Client: Which surface of the target, a P-II family nitrogen regulatory protein from Sphaerotilaceae, does this 92-residue minibinder cover?

Target: MNNKHHPKTKLTLVAEAALEPRLLAELKRHQAHVWTISEVRGAFPEGERDGDWEANRTIEIKVICEPSVADAIADAVLAKYAQDYSVVMYFSDVSVLRAERY

Starting binder: GRERLVFELRLFEDGKEVERILFAVPASASVEEAVRMVRSLAGGRAFRLSGIAVGEDEEEALKLARALQERLSSPDNPVEPSLRRSSRRRRR

Consultant: It covers a strand, a neighboring helix and the loop between them. The binder's second strand pairs with the target's, Arg20 and Leu22 making backbone hydrogen bonds to target Phe91 and Met89. All structures and binding effects here are computed rather than measured.

Client: Each variant is compared with the best design so far, the parent sequence. Do E3H and D57P make the association less stable?

Consultant: No, predicted stability is about the same, so the parent stays. Both mutations lie in binder loops. His3 grazes target Gln83, as glutamate does. Pro57 gives up aspartate's hydrogen bond to Gln83, but binder Arg4 gains a backbone hydrogen bond to that residue, which may compensate.

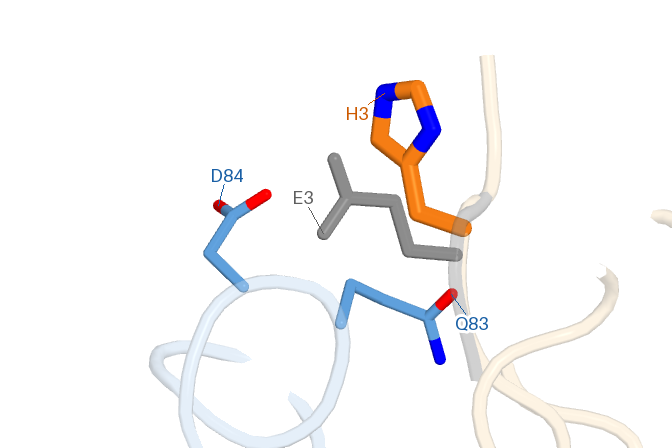
E3H beside target Gln83 and Asp84, with the old side chain gray, the new one orange and target residues blue. The close-ups each come from a single predicted structure, whose polar contacts are dashed; the discussion ignores those that don't recur across predictions.

Client: What is the impact of L22W and M37I on binding strength?

Consultant: Predicted strength decreases. Binder Leu22 rests against target Leu78, Met89 and Phe91. Tryptophan keeps these contacts and the backbone pairing, and also reaches Ala74 and Asp75. In the binder's first helix, Ile37 only brushes target Pro45, where methionine packs. Crowding or lost packing could be responsible.

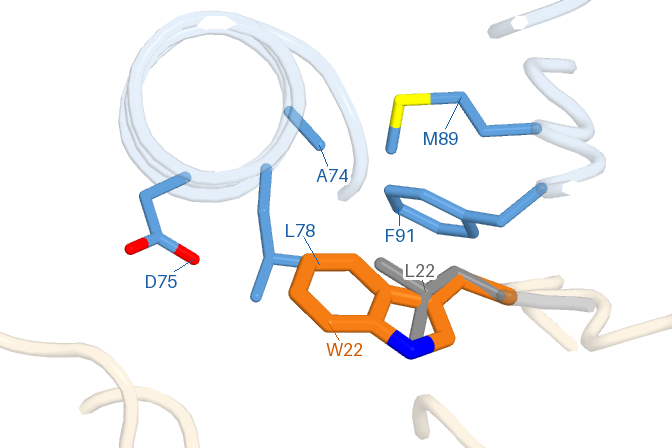
L22W among target Ala74, Asp75, Leu78, Met89 and Phe91.

Client: I21W with D57H would impair recognition of the target. True?

Consultant: True, recognition is predicted to suffer. In the parent, second-strand Ile21 lies against target Tyr90, and binder Asp57 bonds to target Gln83. The variant cannot be placed reliably. Since proline is tolerated at 57 alongside E3H, tryptophan's bulk is the likelier cause.

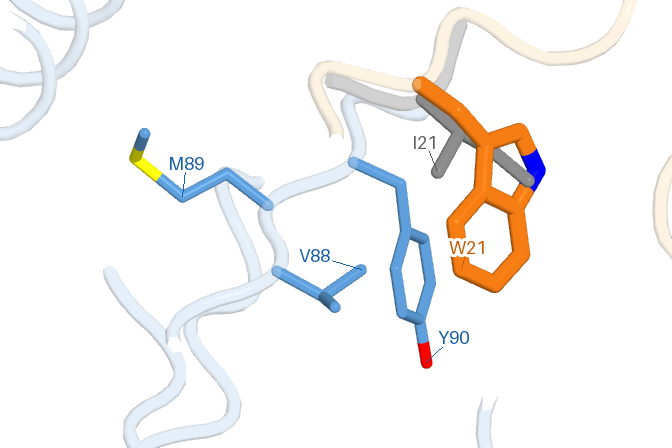
I21W near target Val88, Met89 and Tyr90.

Client: Evaluate E3R with S86V: better binder, worse binder, or equivalent?

Consultant: A better binder, as modelled, and the new parent sequence. Binder position 3 still only skims target Gln83. On the binder's fourth strand, Ser86 has no steady contact, whereas valine meets target Leu78 and Ala79. Valine suits both a strand and this nonpolar helix face, a plausible explanation, though neither mutation is tested alone.

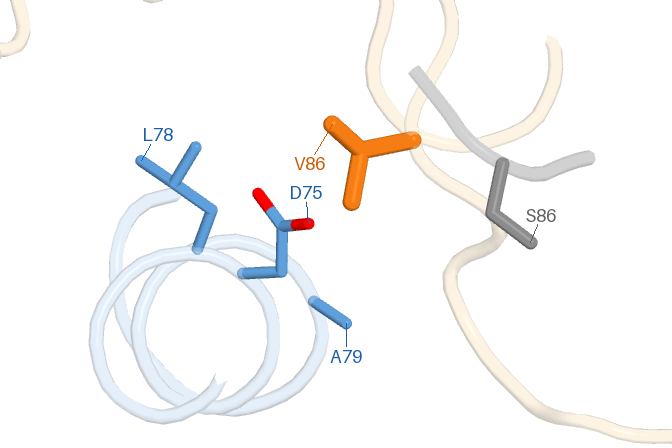
S86V beside target Asp75, Leu78 and Ala79.

Client: Do R4A and D57S destabilize the association?

Consultant: Yes, it is predicted to be far less stable. On the parent's first strand, Arg4 lies along target Ala82, Gln83, Tyr85 and Ser86, hydrogen bonding to the backbones of Gln83 and Tyr85. No dependable pose emerges for the variant. Alanine probably cannot cover that loop, and binder Ser57 may miss aspartate's bond to Gln83.

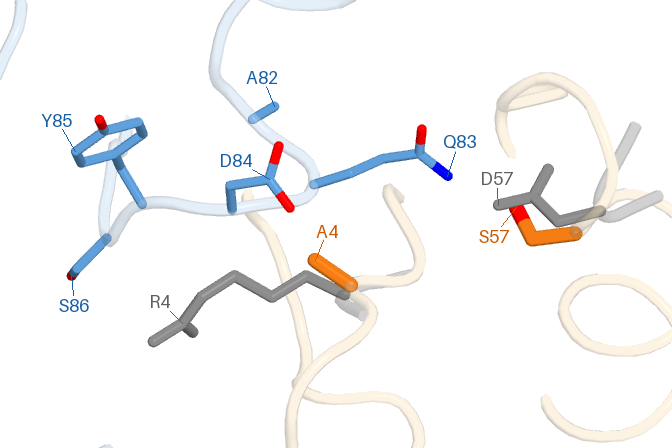
R4A and D57S laid onto the parent's pose, with target Ala82 through Ser86.

Client: How do R4L and L22Y affect binding strength?

Consultant: Computed strength falls sharply, and the binder's placement is uncertain. Leu4 lacks the polar tip arginine offers the target loop, while Tyr22 brings a ring and hydroxyl to leucine's nonpolar site beside target Leu78 and Met89. Either could hurt.

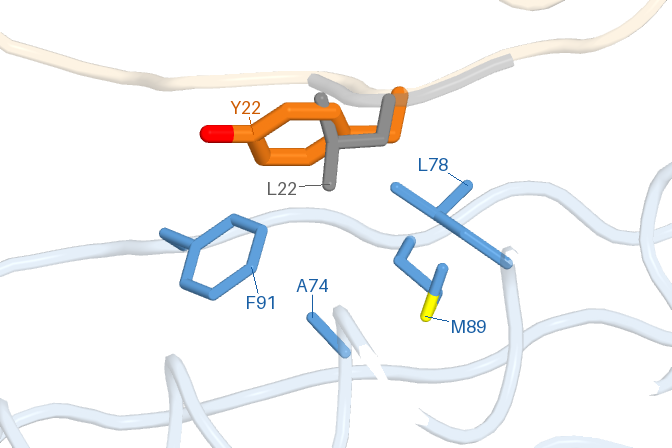
L22Y laid onto the parent's pose, with target Ala74, Leu78, Met89 and Phe91.

Client: R20Q with L22V would impair recognition. Is that so?

Consultant: Yes, severely, according to the prediction. Binder Arg20 forms a salt bridge with target Asp71 and leans on Phe91. The variant has no trustworthy pose, but neutral glutamine cannot make that bridge, and valine may be too short to fill binder Leu22's place.

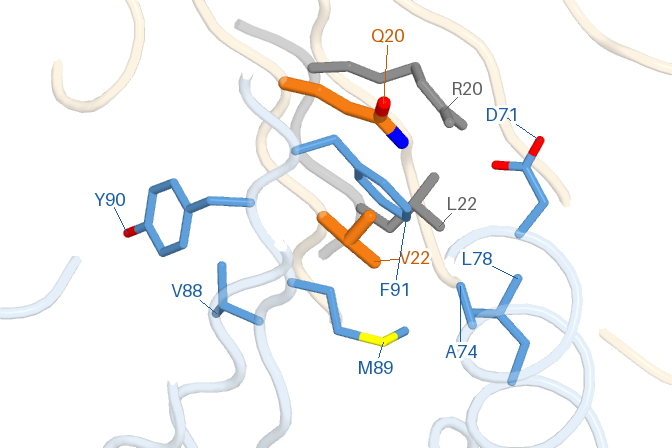
L22V and R20Q laid onto the parent's pose, with target Asp71, Leu78, Met89 and Phe91.

Client: Is R20K with F23Y better, worse, or equivalent?

Consultant: A far worse predicted binder, although both mutations are conservative. Lysine keeps the charge facing target Asp71 but lacks arginine's flat, branched tip. Tyrosine adds a hydroxyl where the binder's second-strand Phe23 meets target Val88. Without a reliable pose, contacts cannot show which matters.

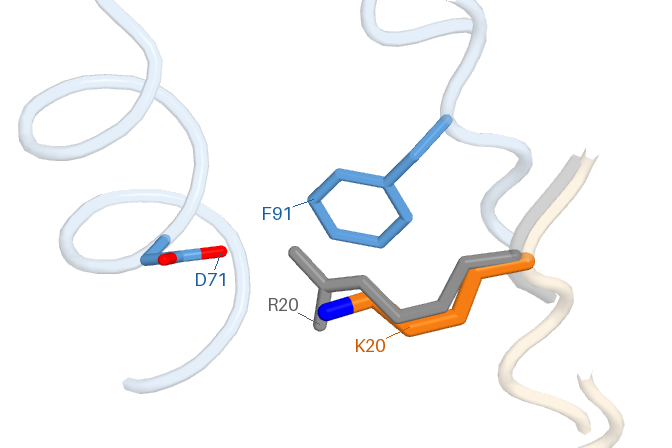
R20K with target Asp71 and Phe91.

Client: Do R3W and A24W make the complex less stable?

Consultant: Yes, much less stable in the model. Binder Arg3 lightly touches target Gln83, and Ala24, on the second strand, just reaches target Ala82 and Val87. The new contacts are uncertain, but a tryptophan at 24 might wedge the paired strands apart.

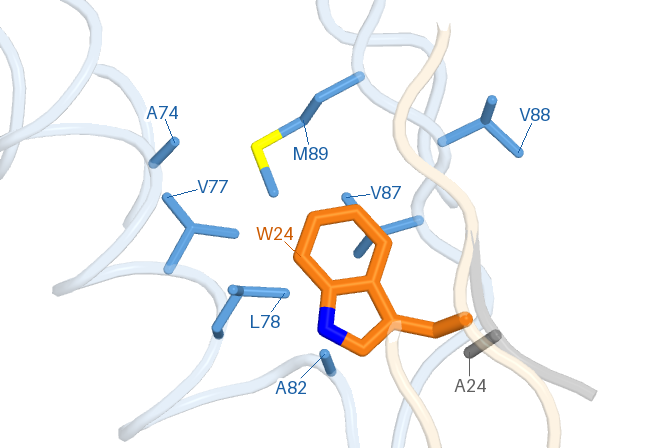
A24W laid onto the parent's pose, with target Leu78, Ala82, Val87 and Met89.

Client: Identify the impact of R20P and I21G on binding strength.

Consultant: Expected strength drops steeply, leaving no convincing pose. Proline has neither arginine's charge for target Asp71 nor a backbone NH for pairing with Phe91. Glycine removes the side chain resting on target Tyr90. Both also tend to destabilize strands, so the binder's pairing edge may suffer.

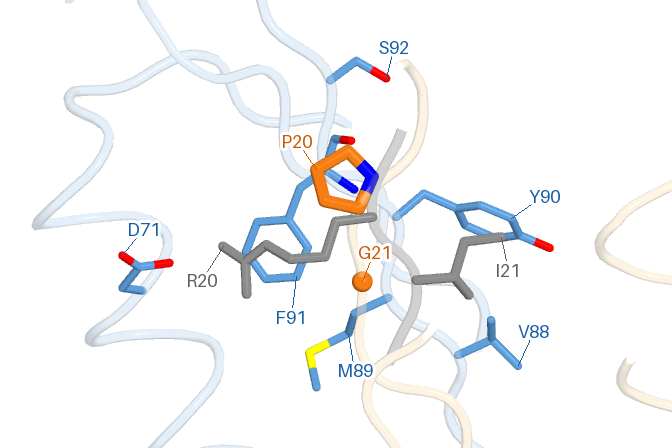
R20P and I21G laid onto the parent's pose, with target Asp71, Tyr90 and Phe91.

Client: R4E with V6A would impair recognition. True?

Consultant: True, predicted recognition is impaired, and the binder sits differently. Its Glu4 forms a salt bridge with target Arg49 instead of covering the Gln83 loop. Also on the first strand, Val6 contacts target Leu78, whereas Ala6 meets target Trp53. These new contacts apparently do not replace the old ones.

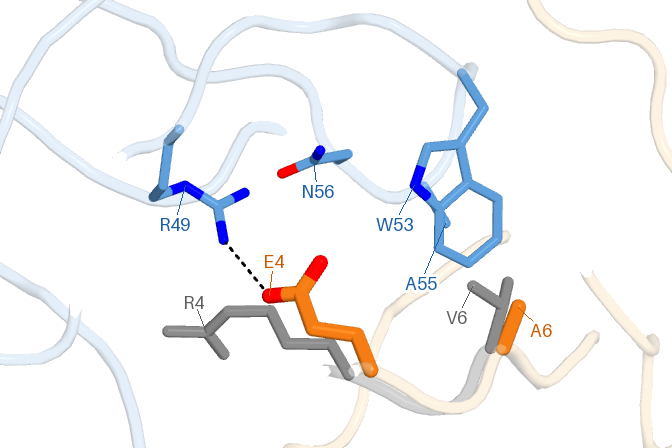
R4E and V6A with target Arg49 and Trp53, the old binder laid onto the new pose.

Client: Evaluate L22G with R88E: better, worse, or equivalent?

Consultant: Far worse by prediction, with no clear binding arrangement. Glycine strips away the side chain nestled against target Leu78, Met89 and Phe91, probably a costly loss. Binder loop residue Arg88 hydrogen bonds to target Gln83, and reversing its charge could contribute.

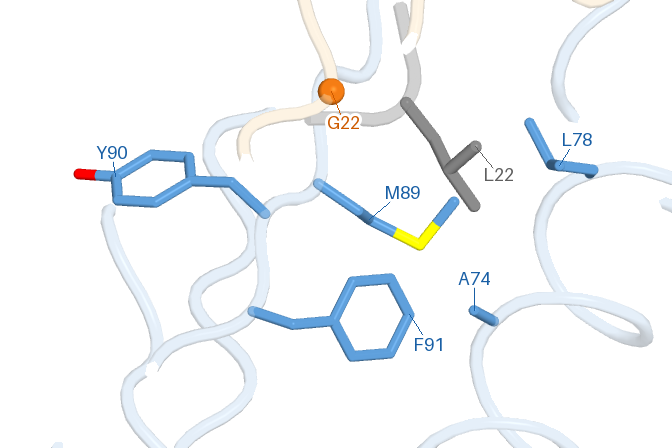
L22G with target Leu78, Met89 and Phe91.

Client: Do R4K and R84Y weaken the association?

Consultant: Yes, it is computed to be far less stable. Binder Lys4 retains contact with target Gln83 and Tyr85, including the bond to Tyr85's backbone, but loses Ala82, Ser86 and the backbone pairing with Gln83. On the binder's fourth strand, Arg84 forms a salt bridge with target Asp75, while tyrosine finds no lasting partner. Both losses may count.

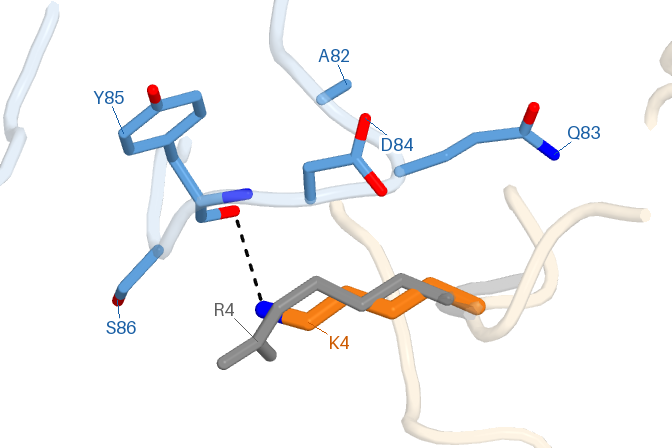
R4K beside target Ala82 through Ser86.

Client: What do I21F and S87M do to binding strength?

Consultant: Modelled strength decreases greatly, and the pose changes. Binder position 21 leaves target Tyr90 for Ala18 and Arg22, and binder loop position 87 loses its faint contact with target Ala79. As with tryptophan, an aromatic ring at 21 may fit the original site poorly.

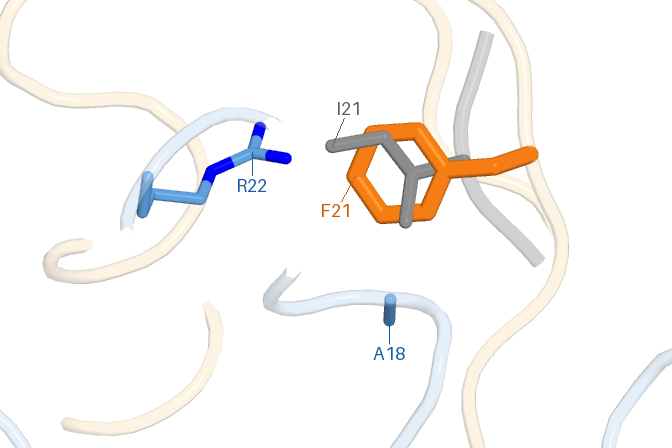
I21F with target Ala18 and Arg22, the old binder laid onto the new pose.

Client: R2K with R88M would impair recognition. True?

Consultant: Not true; predicted recognition stays about steady, and the parent is kept. Binder loop position 2 grazes target Gln83 either way. Met88 trades arginine's hydrogen bond to Gln83 for packing against target Ala76 and Ala79, while binder Arg3 picks up a bond to Gln83. The exchanges seem to balance.

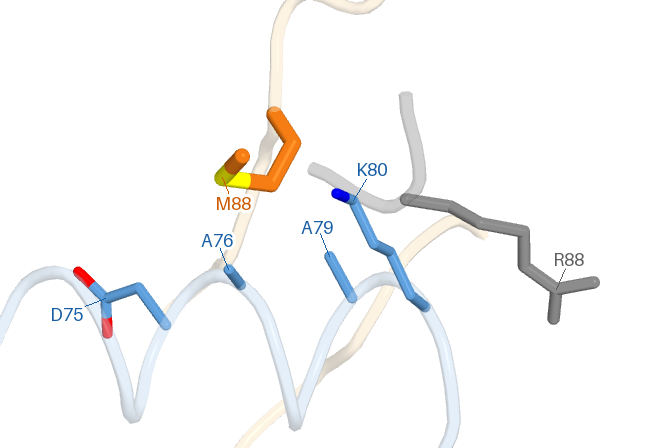
R88M with target Ala76 and Ala79, the old binder laid onto the new pose.

Client: Evaluate V6P with S87P: better binder, worse binder, or equivalent?

Consultant: A far better predicted binder, which becomes the parent sequence. Its Pro6 only brushes target Leu78, where valine packs, and Pro87 touches target Ala79 as lightly as serine does. Binder Arg91 gains contact with target Lys80, while binder Val54 loses its backbone hydrogen bond to target Gln83. These contacts do not explain so large a gain. Proline restricts the backbone, so one or both mutations might hold a favorable shape.

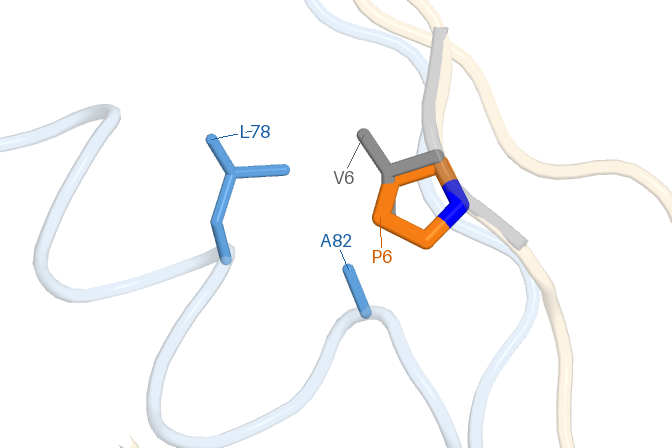
V6P near target Leu78 and Ala82.

Client: Do P6M and V54Y make the association less stable?

Consultant: Yes, predicted stability is far lower. Binder Met6 packs against target Leu78 and Ala82, more than proline does. On the third strand, Tyr54 keeps valine's contact with target Gln83, and also packs against Leu78 and bonds to its backbone. However, binder Arg4 loses its backbone pairing with Gln83, and binder Arg91 leaves target Lys80. The added bulk may displace these neighbors.

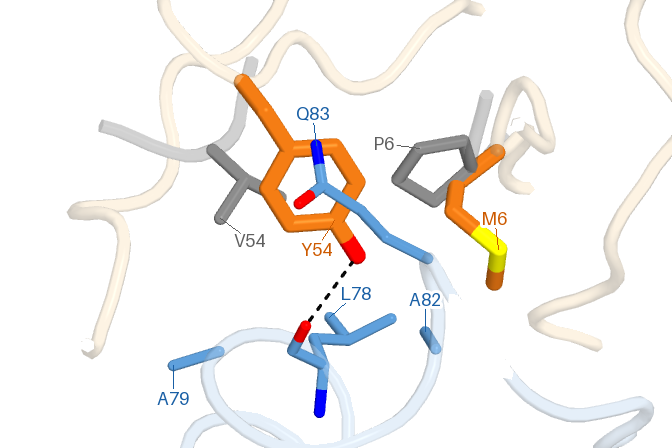
V54Y and P6M with target Leu78, Ala79, Ala82 and Gln83.

Client: Which design is best overall?

Consultant: The one carrying E3R, V6P, S86V and S87P. It is predicted to bind far better than the starting binder, with a confidently modelled interface.

Final binder: GRRRLPFELRLFEDGKEVERILFAVPASASVEEAVRMVRSLAGGRAFRLSGIAVGEDEEEALKLARALQERLSSPDNPVEPSLRRVPRRRRR

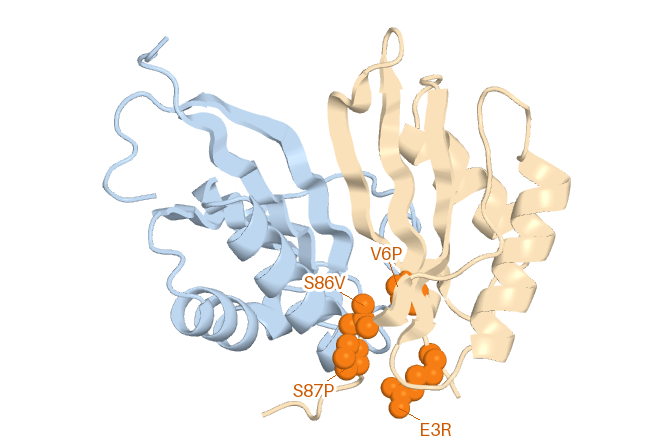
The final complex, target pale blue and binder pale orange, with side chains that differ from the start as orange spheres.

Client: What does this target want from a binder?

Consultant: The predictions favor a strand paired with the target's own. It carries Arg20 for target Asp71 and Phe91, Ile21 for target Tyr90, a medium-sized nonpolar Leu22 for target Leu78, Met89 and Phe91, and Phe23 for target Val88.

Around that strand, they favor a long, positive Arg4 along the target's Gln83 loop, reaching target Asp50 in the final model. Against the target helix, binder Arg84 pairs with Asp75, and a small nonpolar Val86 covers Leu78 and Ala79. Binder prolines at 6 and 87 are favored together, and in that design binder Arg89 and Arg91 rest on target Lys80, with binder Arg3 and Arg91 bridging to target Asp84.

The predictions argue against proline or glycine in the pairing strand, aromatics at binder positions 21, 22 and 24, shrinking Leu22, enlarging 6 and 54 together, and replacing Arg4 or Arg20, even with lysine. Because the mutations come in pairs, each single-position preference remains an inference.